Fitting a minibinder to the mixed surface of ClpS

A surface that mixes oily side chains with acidic ones asks two things of a binder. It has to shield the hydrophobic groups from water while leaving the nearby carboxylates either solvated or paired. That is the problem at this site on ClpS, the bacterial ATP-dependent Clp protease adaptor protein.

The target sequence is: MGIGFEVEVEKDVQTYIPAKVVVYNDDWHTFEEVIYQIMKAIKCDLETAQNLTWEIHTKGKAVVYEGDFEEALKVANILEEIDLSVEIIL

The starting minibinder, 87 residues long, is: EGPALRLAKEIFRILAKLMLVPSSARFFDNLLRIAEKAAKMLKEKASPKDAREIEELLEELKKEYKREKKEFIEREERRRKRGGGNQ

Predicted structure:
């Protein structure tokens, strides 16, 4: 009798939720502040953070992270340490 | 239960988990905002019965959020007073 085995596997594996982290432009932060915080939050190189920061400025927003919802929340939390305007999209 | 309710439960479980590792008082405000937005979006896709359950889960999360935020702020205030600027 395979009681609970199939159900437990489905519930345990169903923890991944795709999400995006969006940062919106503001008038309060320097480019350097935004670049540094993006590098800290998503652990990317300088060039990637510079490109994202420029996109935020020129297009008003950018998707800075796409992945698991729980990780996206941690990324958003780090970005909000310096009061960046952040949205998580599911 | 339908897929919207299942997703809401998973989202709220993750949010409740992250309330236990706060980085700042603002972190609680951000978690609550996400919960409210997710609830609004998912209630629109849910049956009336499931939408009511989503709202009940949201209200339970908000109660826990208020309590955890208050305790965090009180702990931070106690740390500052004992530290006298040295911590």

The binder presents two helices and the loop between them. Its first helix covers target I17, F69, E70 and L73, its loop meets target N77, and its second helix reaches target E80, D83, E87 and I88. Each round edits the template, meaning the best design so far, and is judged against it. All structures and outcomes here are computed predictions, with no experiment behind them.

Round 1 is L15I, and the bottom line is improved predicted binding. In the first helix, leucine rests against target L73, whereas isoleucine meets F69. Binder loop residues V21 and S23 also gain hydrogen bonds to target N77, so the different branching may help seat the loop. I15 joins the template.

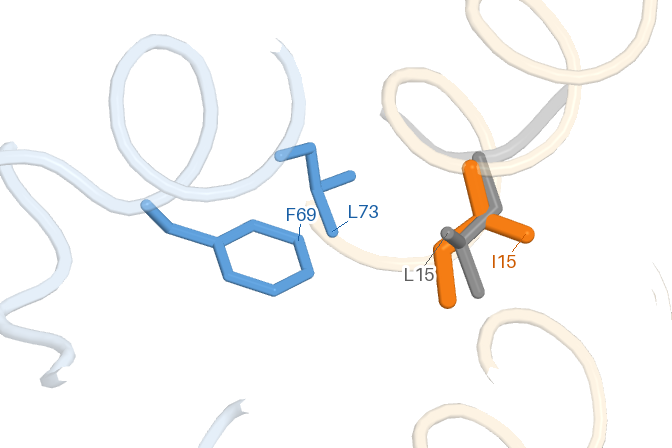
L15I beside target F69 and L73, with the old side chain gray, the new one orange and target residues blue. In every panel, a dashed line is a polar contact in that particular model; a bond that most other predictions lack is treated as absent in the text.

In round 2, N30L likely favors complex formation by a wide margin. This second-helix position trades a hydrogen bond with target E80 for packing against E87, while binder R26 and R33 gain salt bridges to target E80 and E87, respectively. Leucine plausibly supplies nonpolar bulk and leaves the acids to the arginines. The edit is carried forward.

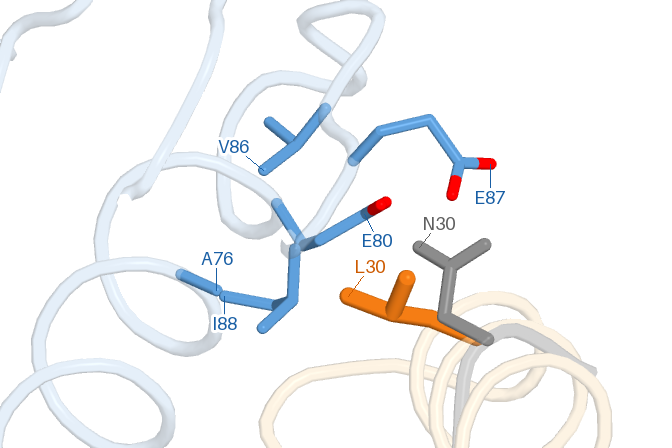
N30L among target A76, E80, V86, E87 and I88.

If round 3's L30F/R33A is tested, it should come out behind the template. The phenylalanine reaches target A76, E80, V86 and I88, but alanine gives up the salt bridge to E87 and the binder shifts position. Either the larger ring or the missing charge could be responsible, and neither edit is kept.

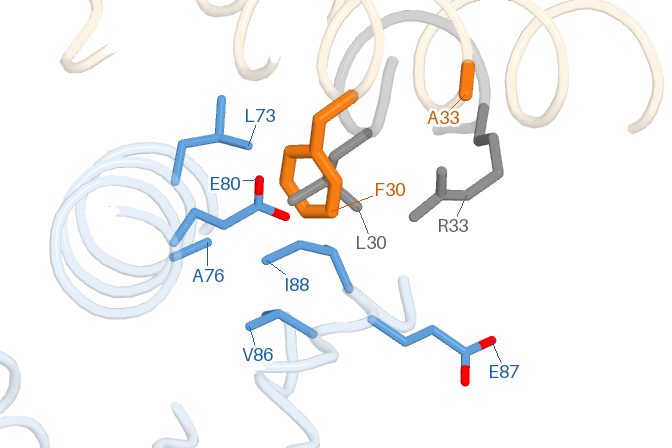
L30F/R33A near target A76, E80, V86, E87 and I88.

Round 4 tries P22T, and the verdict is much poorer predicted binding. Both loop residues only graze target N77, yet neighboring binder V21 loses its backbone hydrogen bond to that asparagine, and some first-helix packing disappears. The damage is probably indirect, through loop shape. Proline stays.

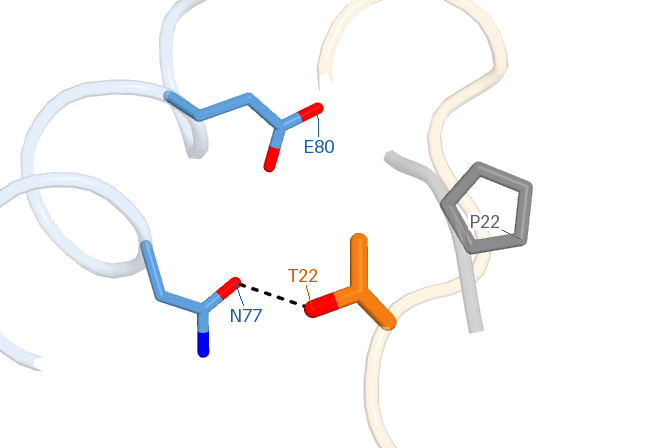
P22T near target N77 and E80.

Round 5's I15L/K17N likely disfavors complex formation strongly. Leucine touches both target F69 and L73, but asparagine loses the lysine's packing and salt bridge with target E70. The loop hydrogen bonds that arrived with I15 also vanish. Both edits may contribute, and the template is unchanged.

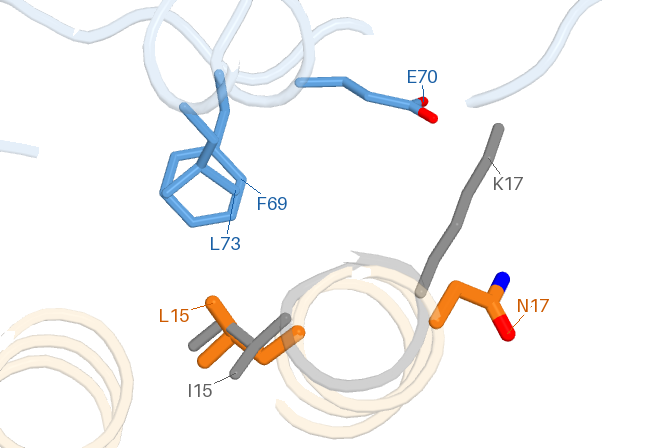
I15L/K17N beside target F69, E70 and L73.

Put to a test, round 6's I14H/K17Y should fall far behind the template. Binder I14 normally lies against target F69 and E70, with K17 pairing with the same glutamate. The variant cannot be placed reliably on the target, so there are no new contacts to interpret. It is dropped.

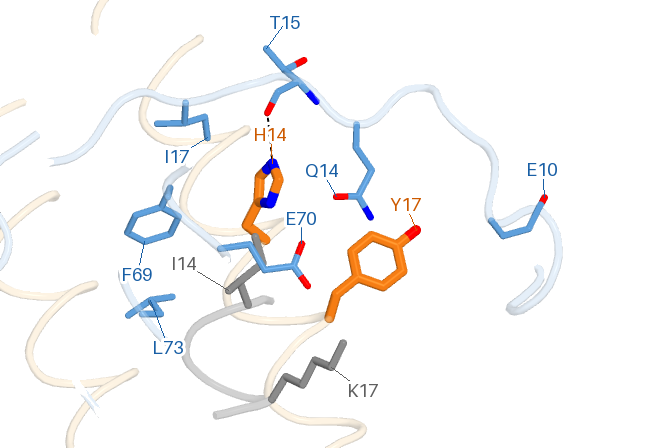
I14H/K17Y with target residues including I17, F69, E70 and L73.

The bottom line on round 7, L18V/R33F, is weaker modelled binding. Valine still reaches target L73, as leucine does, but phenylalanine finds no lasting partner in place of the arginine's salt bridge to target E87. That echoes round 3, although neither round isolates binder position 33. The pair is set aside.

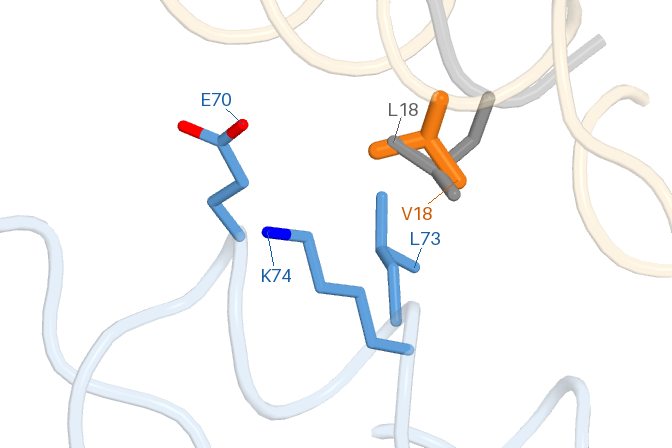
L18V beside target E70, L73 and K74.

In round 8, E36K likely leaves complex formation essentially unaffected. Neither side chain at this second-helix position holds a contact with the target, which may explain why reversing the charge matters so little. The template retains E36.

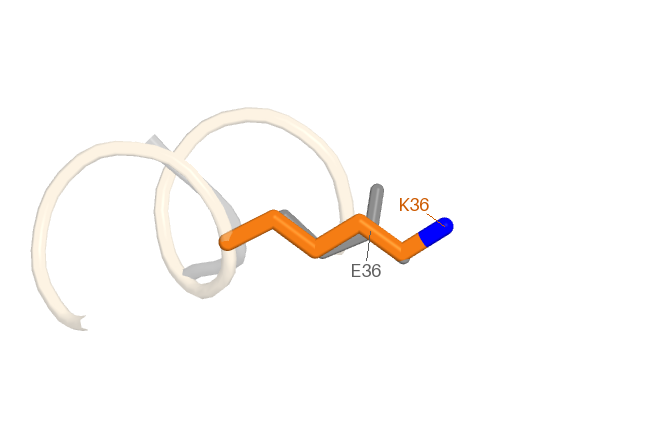
E36K, with no target residue close enough to draw.

If round 9's L7Y is tested, it should come out about level with the template. Leucine and tyrosine both lean on target I17 from the first helix, and the larger ring finds no additional partner. L7 remains.

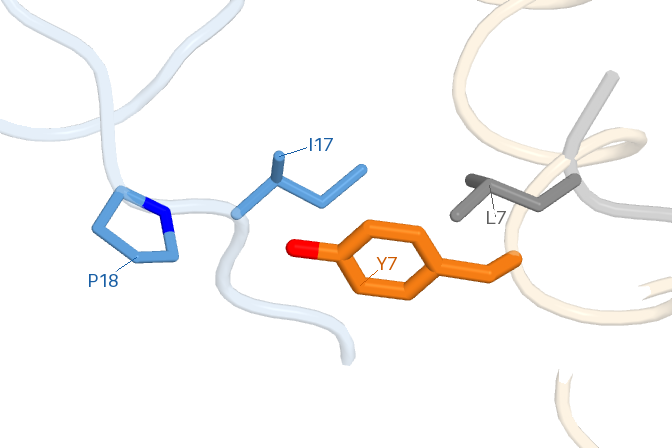
L7Y beside target I17 and P18.

For round 10, V21G, the upshot is poorer predicted binding. Binder positions 21 and 23 both lose backbone hydrogen bonds to target N77, despite new contacts along the second helix. Glycine has the backbone atoms needed, so its extra flexibility may be what unsettles the loop. Valine stays.

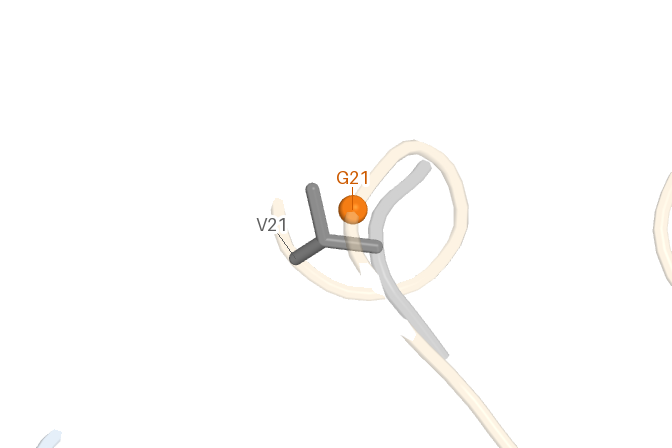
V21G, with the old binder laid onto the new pose.

Round 11's L30W likely weighs heavily against complex formation. Where leucine contacts target E87, tryptophan reaches L73, A76 and I88 and hydrogen bonds to the V86 backbone. Meanwhile, the binder loop loses backbone hydrogen bonds to target N77. The bulky ring seems to gain local contacts at the expense of the overall fit, and it is not kept.

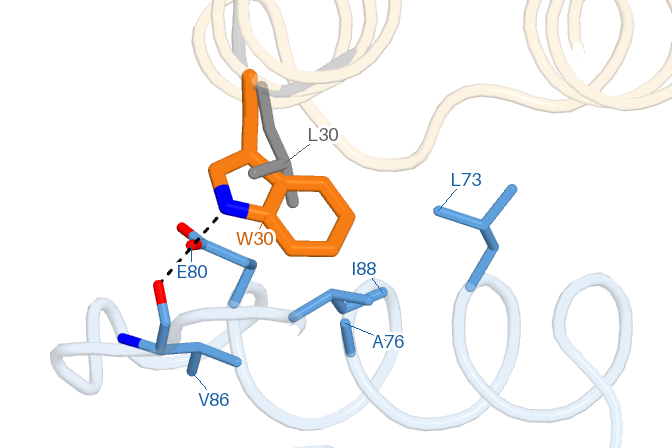
L30W among target L73, A76, V86 and I88, with the old binder laid onto the new pose.

In a test, round 12's I14K/I15L should trail the template badly. Lysine keeps contact with target F69 and E70, adding I17 and a salt bridge to E70, while leucine touches F69 and L73. However, binder K17 and L31 lose packing. A charge beside an aromatic patch may be costly to desolvate, but the variant also undoes round 1, so the cause is unresolved. Both edits are dropped.

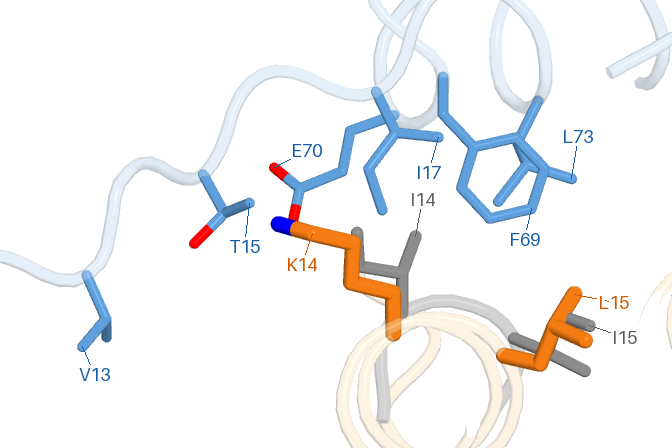
I14K/I15L near target I17, F69, E70 and L73.

Round 13 is L18Q/L20P, and the bottom line is far poorer predicted binding. In the template, L18 covers target L73 and L20 has no stable target contact. The variant yields no trustworthy bound arrangement. Glutamine could spoil a hydrophobic contact, or proline could distort the first helix, but these remain guesses. The template stands.

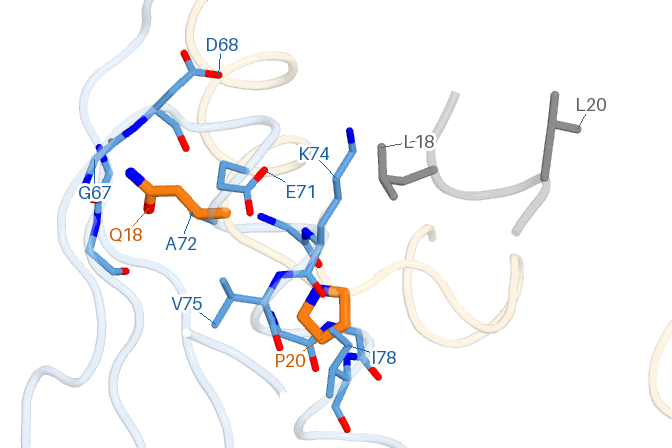
L18Q/L20P laid onto the earlier design's pose, with target residues including L73, K74 and N77.

In round 14, S23L/I34T likely favors complex formation. Leucine gives up some of serine's hydrogen bonding to target N77 but keeps the bond from its own backbone, and adds I78 to its packing against N77 and E81. On the second helix, threonine retains isoleucine's contacts with target F69 and I88, while binder F27 and L30 gain packing. The credit cannot be divided, and both edits enter the template.

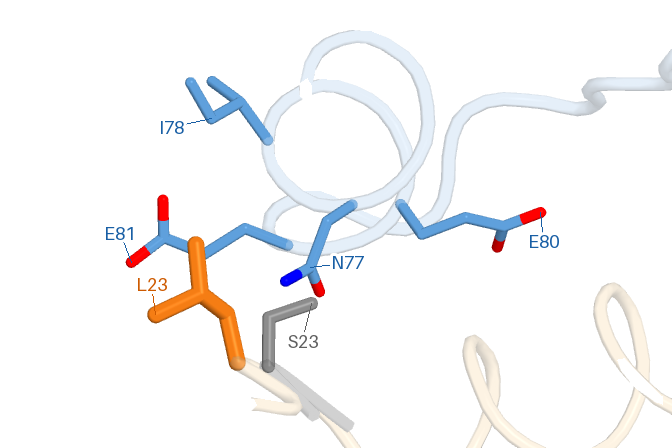
S23L beside target N77, I78, E80 and E81.

If round 15's I11M is tested, it should roughly match the template. Isoleucine touches target F69, and methionine extends to I17 and L90 as well. Binder E10 and K17 lose packing along the same helix, perhaps offsetting the gain. I11 is retained.

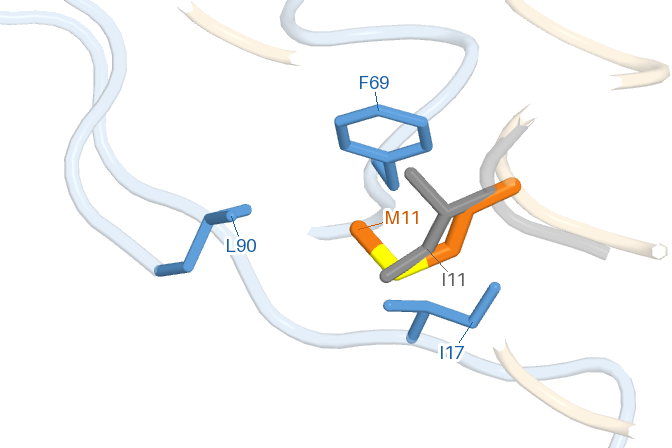
I11M among target I17, F69 and L90.

The verdict on round 16, P22A, is little change in predicted binding. Alanine, like proline, only brushes target N77. The loop evidently does not require proline, so threonine's earlier penalty may reflect its branched, polar side chain, though the template has changed since then. P22 stays.

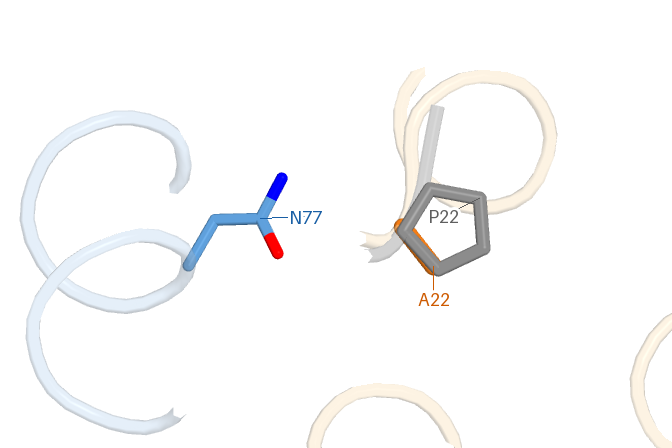
P22A beside target N77.

Round 17's L23K likely makes little difference to complex formation. Lysine preserves the backbone hydrogen bond to target N77 and the packing against N77, I78 and E81. Its long hydrocarbon stem can apparently stand in for leucine, which remains in the template.

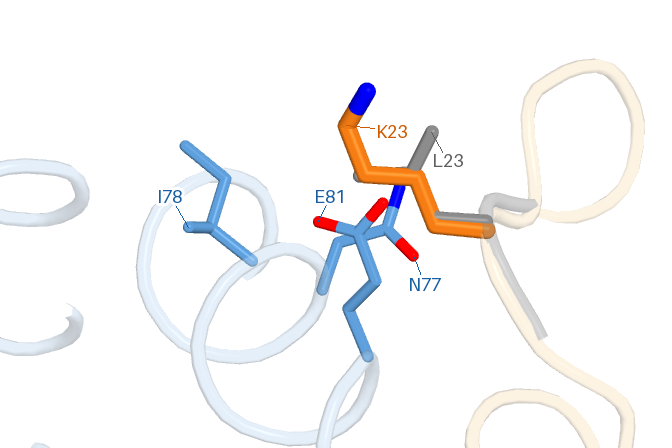
L23K beside target N77, I78 and E81.

The best design of the series is the round 14 variant, L15I/S23L/N30L/I34T relative to the start. It is predicted to bind far better than the starting design, and its interface is modelled with confidence.

Its sequence is: EGPALRLAKEIFRIIAKLMLVPLSARFFDLLLRTAEKAAKMLKEKASPKDAREIEELLEELKKEYKREKKEFIEREERRRKRGGGNQ

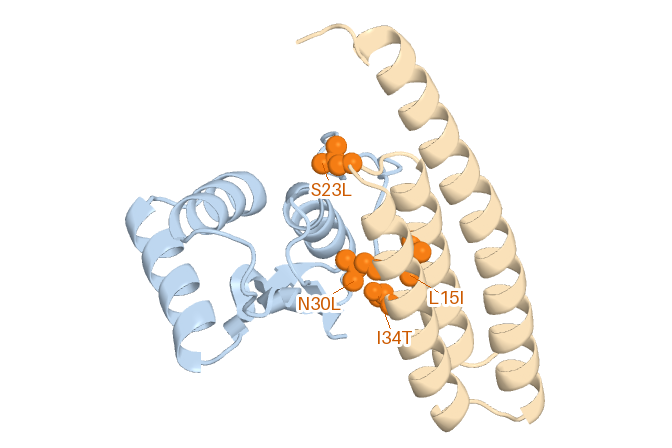
The final complex, with the target pale blue, the binder pale orange and side chains that differ from the start as orange spheres.

What does ClpS want from a binder? The predictions favor a hydrophobic center, with binder I11, I14 and I15 over target F69, and binder L18, F27 and L31 over target L73. Shape matters as well: isoleucine beats leucine at binder position 15, and leucine beats both asparagine and tryptophan at 30. Around that center, the favored designs pair positive side chains with acids, placing binder K17 at target E70, R26 at target E80 and D83, and R33 and K37 at target E87.

The predictions also favor a loop whose backbone holds target N77 from binder positions 21 and 23, with leucine or lysine at 23 reaching target I78. Binder positions 7, 11 and 36 tolerate the alternatives tried. The models argue against glycine at 21, threonine at 22 and tryptophan at 30. Less certainly, because those edits come in pairs, they also argue against polar residues at 14 or 18, proline at 20, and removing the positive charge at 17 or 33.